The target is a DUF2218 domain-containing protein from Actinomycetes.

Target sequence: MSDLVTTTARVATERPARYAKQLASHLGRKIETAFDPDTGRGQLIFPPRDGVPVGTCDMLCGDNVLVLAMEAPSENIDQAEEIVGKHLERFEETDGLVVTWVRTGEGKRG

Starting binder sequence: SDYAKKKEIKALIKLFRKKVREARKAMAAGKSIAEVSARLKEIKAIFDRIVQLYKELGLMGKSPIFDMVQDEFIDFLFEVYGHNKKMKFLAQ

Predicted complex (target, then binder):
């Protein structure tokens, strides 16, 4: 039984749908991704082994924010956070995107 | 200077690739999650330095070489993801 860890990032941007679309497009080479611009919702599905999904990241477009909600086993969550964050940092030319992950439940206490 | 930064970038890319190759060998040899995690931490530090130098040069988003190195790091992250899942499954 793997401990599932949940983490959230709230990325301040005037263009949440643009970056969600870009994130889904760039990661779609490696994992299953979807983004629906009409609803502002999407999902990144990290590769399963044994046919069981190992981790997911939901994307939700809010008012001037892209919300990322990730759930993955404790042994994978660091890599998943880096994968998503490094892709978004690539888009910082004009907007200077800042991705800060906050672990929920027990949370990070420094 | 810009020339010195570009020269440092080239050296860091070579080091990055060497360390990734060594980590891949460790994963192929079935090394522990802890050992692979320590190697990832070192590789991430090298990659982050490369990013910082590209930012200082104003070349983020304008360098095919940087794009390729970033793709290499992302590929490596996915490999570590799979390794850690495999090692956890085998420990059951």
């Amino acid at each position: 039984m793997s401990d599932l860890v949940t983490t959230t990032a709230r990325v301040a941007t005037e263009r949440p749908a643009r970056y969600a679309k870009q994130l889904a497009s760039h990661l779609g080479r490696k994992i299953e991704t979807a983004f629906d611009p009409d609803t502002g919702r999407g999902q990144l599905i990290f590769p399963p082994r044994d046919g069981v999904p190992v981790g997911t990241c939901d994307m939700l477009c809010g008012d001037n924010v892209l919300v990322l909600a990730m759930e993955a086993p404790s042994e994978n969550i660091d890599q998943a956070e880096e994968i998503v964050g490094k892709h978004l940092e690539r888009f910082e030319e004009t907007d200077g995107l800042v991705v800060t992950w906050v672990r929920t439940g027990e949370g990070k206490r420094g | 200077s810009d020339y010195a930064k570009k020269k440092e970038i080239k050296a860091l890319i070579k080091l990055f690739r060497k360390k990734v190759r060594e980590a891949r060998k460790a994963m192929a040899a079935g090394k522990s999650i802890a050992e692979v995690s320590a190697r990832l931490k070192e590789i991430k530090a090298i990659f982050d330095r490369i990013v910082q130098l590209y930012k200082e040069l104003g070349l983020m988003g304008k360098s095919p070489i940087f794009d390729m190195v970033q793709d290499e790091f992302i590929d490596f992250l996915f490999e570590v993801y799979g390794h850690n899942k495999k090692m956890k499954f085998l420990a059951q």

All structures and changes in binding described here are computed predictions, not measurements.

The first candidate combines F78D and Y81R on the binder's third helix. Phe78 lies against a largely nonpolar target patch that includes Ile31, Phe46 and Ile83, while Tyr81 meets the target's Phe46, Val54, Asn76 and Gln79. The modelled interface deteriorates sharply, and the start remains the running best. No reliable pose emerges. Burying charges against greasy side chains is probably costly, though the two effects cannot be separated.

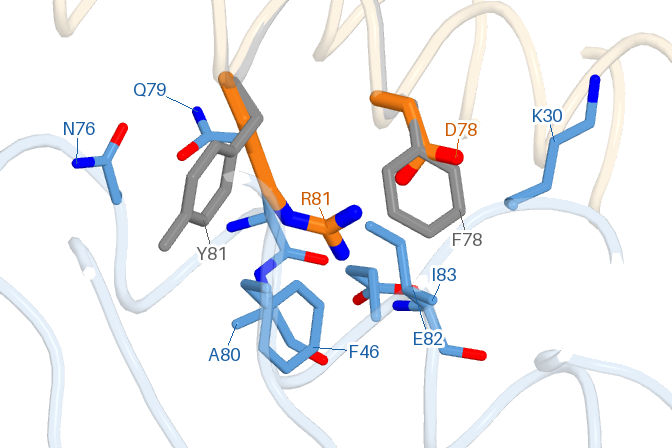
F78D and Y81R laid onto the starting pose, with old side chains gray, new ones orange, and target residues, including Lys30, Phe46 and Ile83, blue. Only one of the repeated predictions is pictured each time, with dashes for its possible hydrogen bonds; the text counts only contacts that most of the models share.

F89L changes a residue near the end of the same helix that has no steady contact with the target. This candidate is a poorer predicted binder and is set aside. Its placement is uncertain, and the contacts do not explain the loss.

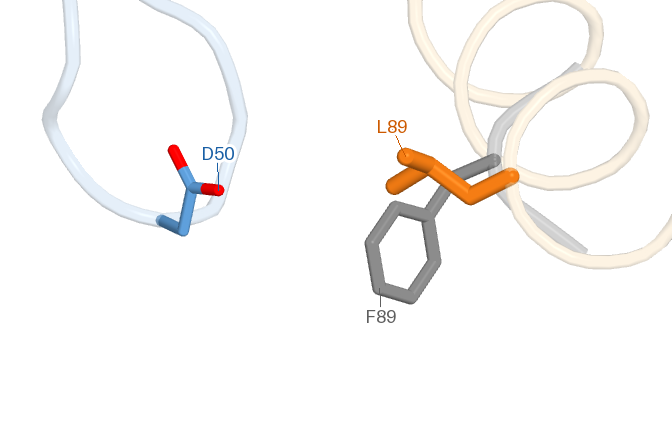
F89L beside the target's Asp50.

Y81I replaces the tyrosine that rests against the target's Phe46 and Val54 and hydrogen-bonds to its Gly55 backbone. The modelled interface improves greatly, making this the running best. Ile81 gives up Phe46 and the hydrogen bond but keeps the target's Val54, Asn76 and Gln79. Binder residues Leu40 and Leu77 now reach Gln79, and the binder's Asn84 bonds to Asn76. A more compact nonpolar side chain may let its neighbours settle closer.

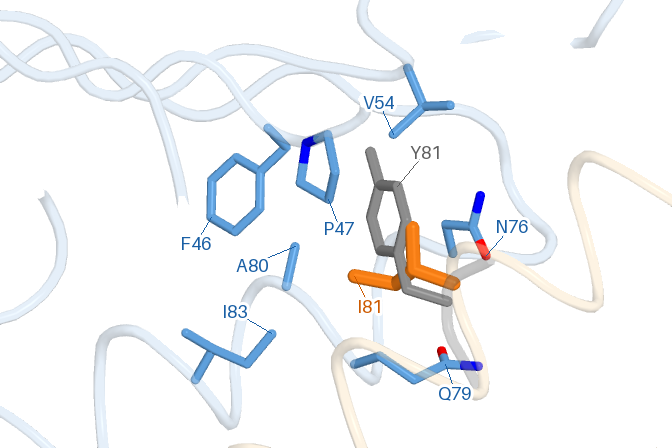
Y81I among the target's Phe46, Val54, Asn76 and Gln79.

The next candidate pairs I74V, which shortens a residue touching the target's Ile83 and His87, with I81Y, which restores tyrosine beside its Val54. Predicted binding falls steeply, so neither edit is kept. No dependable pose is found. The tyrosine is the likelier cause, since it undoes the preceding gain.

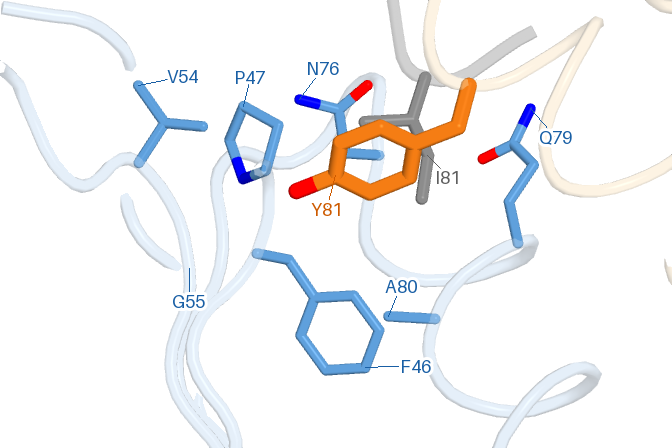
I81Y near the target's Phe46, Val54 and Gly55.

I81V removes one carbon from the side chain facing the target's Val54, Asn76 and Gln79. The result is a poorer predicted binder, and Ile81 stays. Valine reaches the same residues but presumably fills the space less well, suggesting a site that suits something larger than valine and smaller than tyrosine.

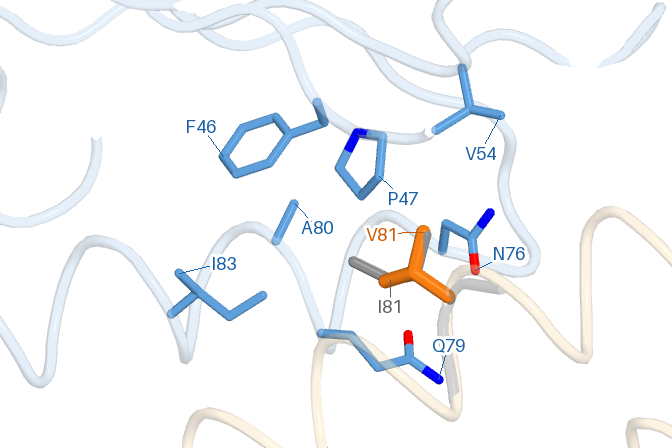
I81V with the target's Val54, Asn76 and Gln79.

V80N and K85V come together on the third helix, where Val80 touches the target's Gln79 and Lys85 lies along its Pro48 and Val54. The modelled interface improves, and both edits join the running best. Asn80 hydrogen-bonds to Gln79, while Val85 sits against Arg49 and Val52 in a target loop. Either the pairing of amides or the new loop packing could account for the gain.

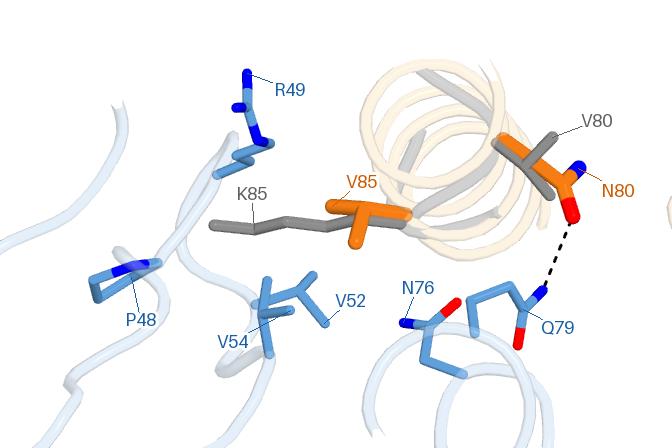
V80N and K85V with the target's Arg49, Val52 and Gln79.

N80T puts a hydroxyl side chain in place of the amide bonded to the target's Gln79. The modelled interface deteriorates, so Asn80 is retained. Threonine also bonds to Gln79, and the contacts alone therefore leave the difference unexplained.

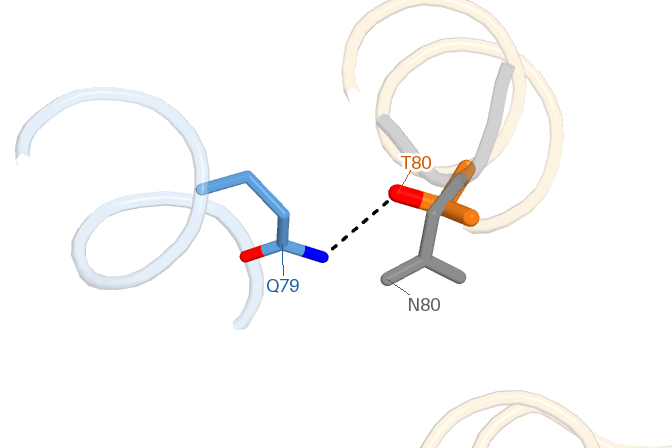
N80T opposite the target's Gln79.

K55I alters a second-helix residue with no steady target partner, and the accompanying F89N replaces a ring that now rests on the target's Asp50. This is a poorer predicted binder, and both edits are dropped. Ile55 makes no lasting contact, and Asn89 only grazes the target's Arg49, Asp50 and Val52. Neither edit can be singled out as the cause.

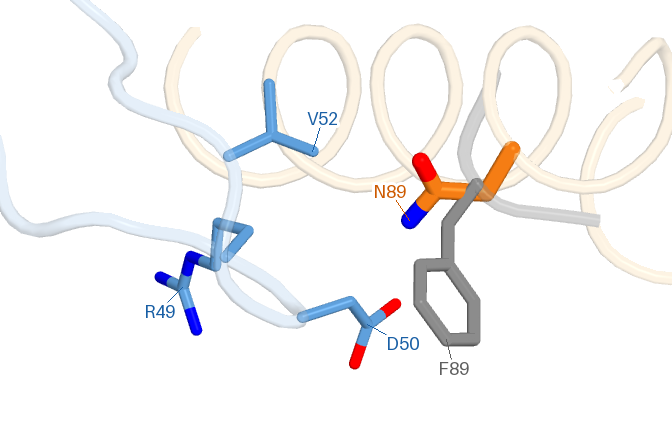
F89N beside the target's Arg49, Asp50 and Val52.

Q70F replaces a third-helix glutamine that hydrogen-bonds to the target's Arg90 and to the backbone of its Lys86. Predicted binding improves by a wide margin, giving a new running best. Phe70 lies against the target's Lys86, His87 and Arg90. The binder's Ile74 gains contact with the target's Lys30, while binder Asp71 loses its salt bridge to Arg90. Lysine and arginine have long hydrocarbon stems, and covering these and a histidine with an aromatic ring seems to outweigh the lost polar bonds.

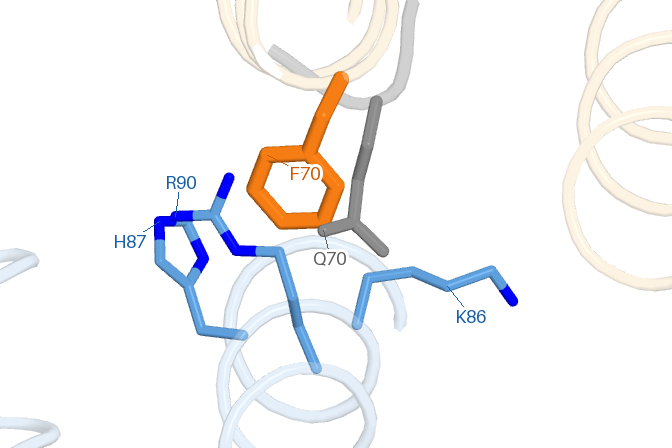
Q70F with the target's Lys86, His87 and Arg90.

F70Q takes that ring away again, together with I74S at the residue touching the target's Lys30 and His87. The candidate is a far poorer predicted binder and is discarded. Gln70 recovers its hydrogen bonds, while Ser74 hardly reaches the target's Ile83 and His87. Losing the ring probably explains much of the drop, and the small polar serine may add to it.

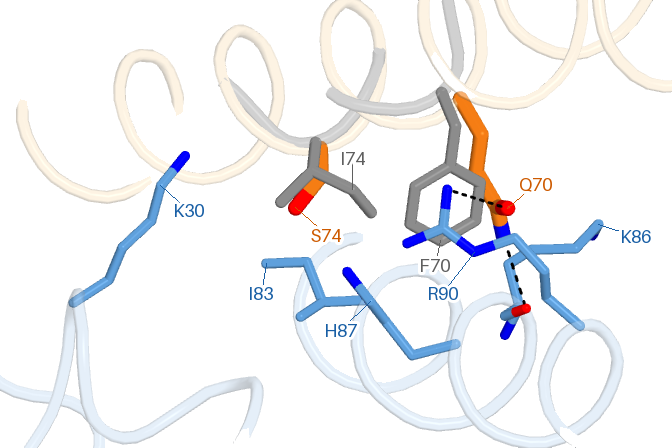
F70Q and I74S facing the target's Lys30, Ile83, His87 and Arg90.

D67L exchanges a third-helix aspartate, salt-bridged to the target's Arg90, for a nonpolar residue. The modelled interface is essentially unchanged in quality, and the running best keeps Asp67. Leu67 and its binder neighbour Phe66 both lean on Arg90, so packing may make up for the missing charge pair.

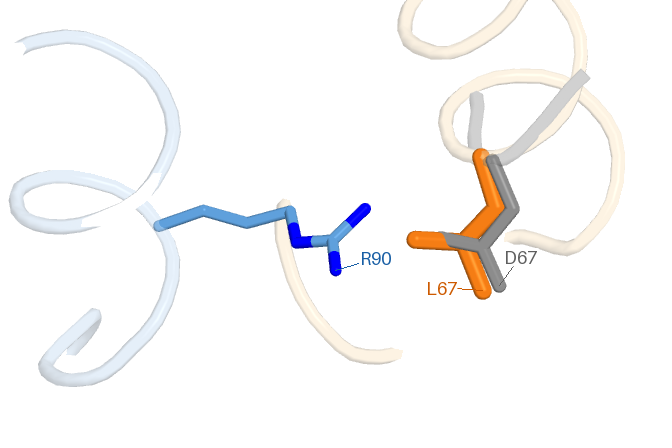
D67L next to the target's Arg90.

The following candidate carries F47D and N84R. Phe47, on the second helix, rests against the target's Lys86, and Asn84 hydrogen-bonds to the target's Asn76 and Glu75 backbone. The modelled interface deteriorates badly, and neither edit goes forward. Asp47 forms a salt bridge with Lys86. Arg84 keeps the backbone bond but trades Asn76 for the target's Gln79, which loses its contacts with the binder's Leu77 and Asn80. Lost aromatic packing, crowding by arginine, or both may be responsible.

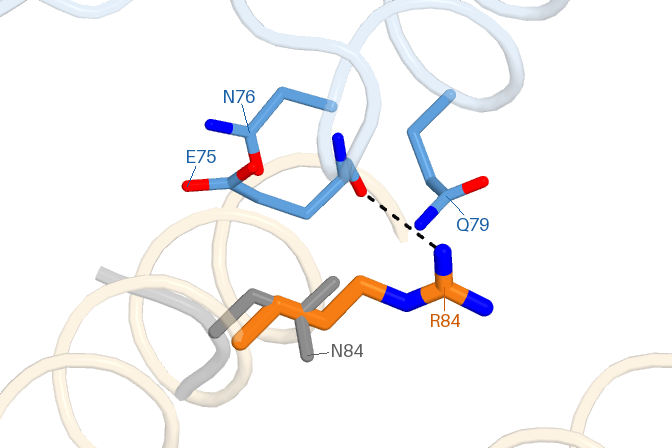
N84R among the target's Glu75, Asn76 and Gln79.

L59K changes a binder loop residue with no steady target contact, while F89A removes a ring that by now only brushes the target's Asp50. Predicted binding holds about level, and the running best stands. Lys59 just skims the target's Glu93, Ala89 has no consistent partner, and the binder's Phe66 meets the target's Arg90. Both edited positions appear peripheral in this design.

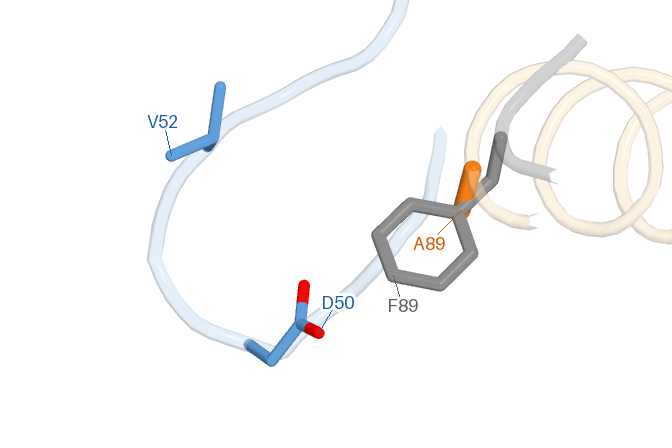
F89A near the target's Asp50 and Val52.

M60K and I81N alter a loop methionine in faint contact with the target's Arg90 and Glu93, and the isoleucine against its Val54, Asn76 and Gln79. A poorer predicted binder results, so both are left behind. Lys60 scarcely reaches the target's Glu92. Asn81 hydrogen-bonds to Asn76 but leaves Val54, and the binder's Asn84 loses its own bond to Asn76. This fits a preference for nonpolar packing at position 81, although M60K may contribute.

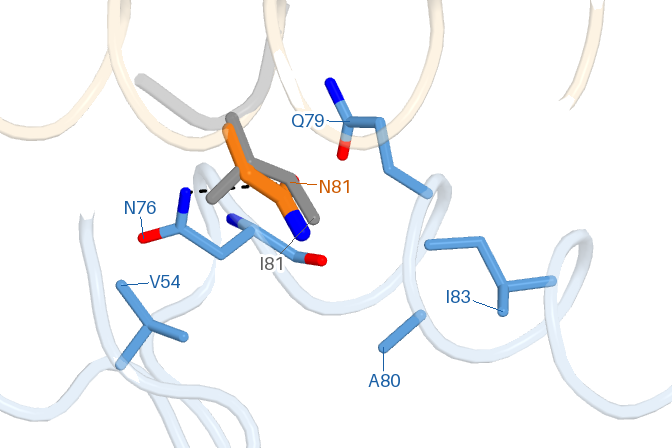
I81N with the target's Val54, Asn76 and Gln79.

I74L moves the branch point of the side chain touching the target's Lys30 and His87. The modelled interface deteriorates, and the edit is not kept. Leu74 holds His87 but exchanges Lys30 for the target's Ile83. Since the two side chains are the same size, shape is the likely reason.

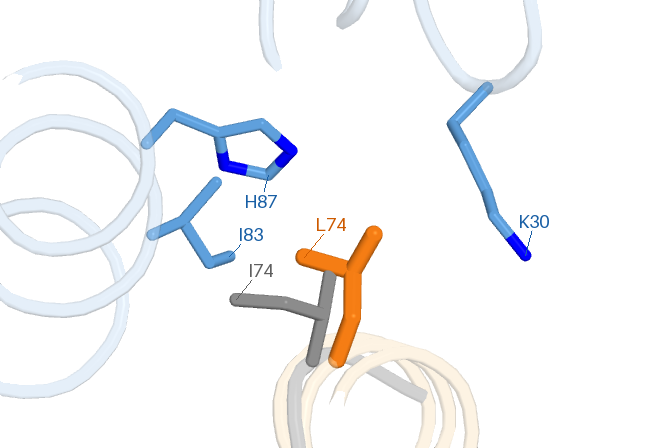
I74L among the target's Lys30, Ile83 and His87.

I74V instead shortens that isoleucine beside the target's Lys30 and His87. Predicted binding is about the same, and Ile74 stays. Valine preserves both contacts, suggesting that branching close to the backbone matters more here than the extra carbon. This also supports tyrosine as the cause of the loss when I74V came with I81Y.

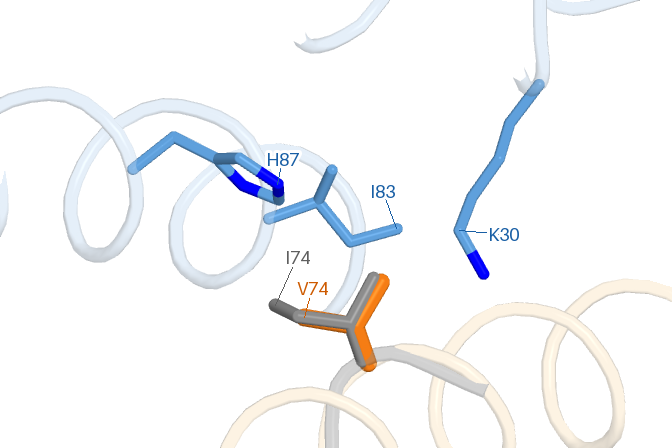
I74V among the target's Lys30, Ile83 and His87.

The best design overall carries Q70F, V80N, Y81I and K85V. It is a far better predicted binder than the start, with a confidently modelled interface.

Final binder sequence: SDYAKKKEIKALIKLFRKKVREARKAMAAGKSIAEVSARLKEIKAIFDRIVQLYKELGLMGKSPIFDMVFDEFIDFLFENIGHNVKMKFLAQ

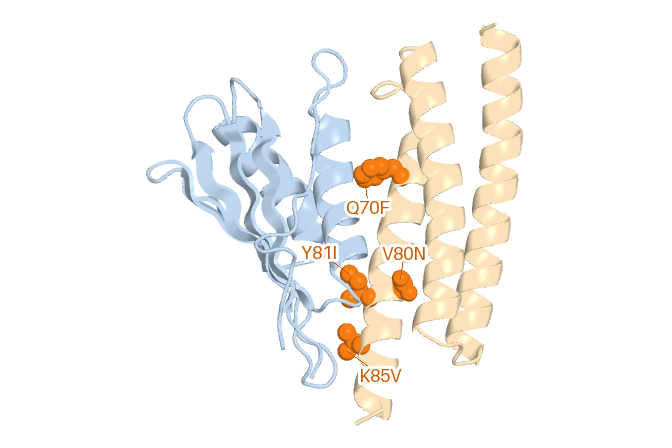
The final complex, with the target pale blue, the binder pale orange, and side chains that differ from the start as orange spheres.

Against this target, the predictions favor a third helix bearing well-fitted nonpolar side chains. The clearest preferences are phenylalanine at binder position 70, against the target's Lys86, His87 and Arg90, and isoleucine at 81, against its Val54, Asn76 and Gln79. Position 74 suits isoleucine or valine. The binder's Phe78 covers the target's Ile31, Phe46 and Ile83, and binder Phe47 lies on Lys86, though each was changed only alongside another edit.

Around this core, the favored binder has Asn80 and Asn84 hydrogen-bonding to the target's Gln79, Glu75 and Asn76, and Val85 against the target loop. Salt bridges join binder Lys44, Asp48 and Asp75 to target Glu82, Lys86 and Lys30, respectively, but their importance is untested. Binder position 67 accepts aspartate or leucine.

The predictions argue against tyrosine or valine at 81, leucine at 74 and threonine at 80. Paired edits also caution against charges in place of Phe47 or Phe78, polar residues at 74 or 81, and arginine at 84. At the core of this modelled interface, a side chain that fits the surface tends to do better than one that offers an extra hydrogen bond.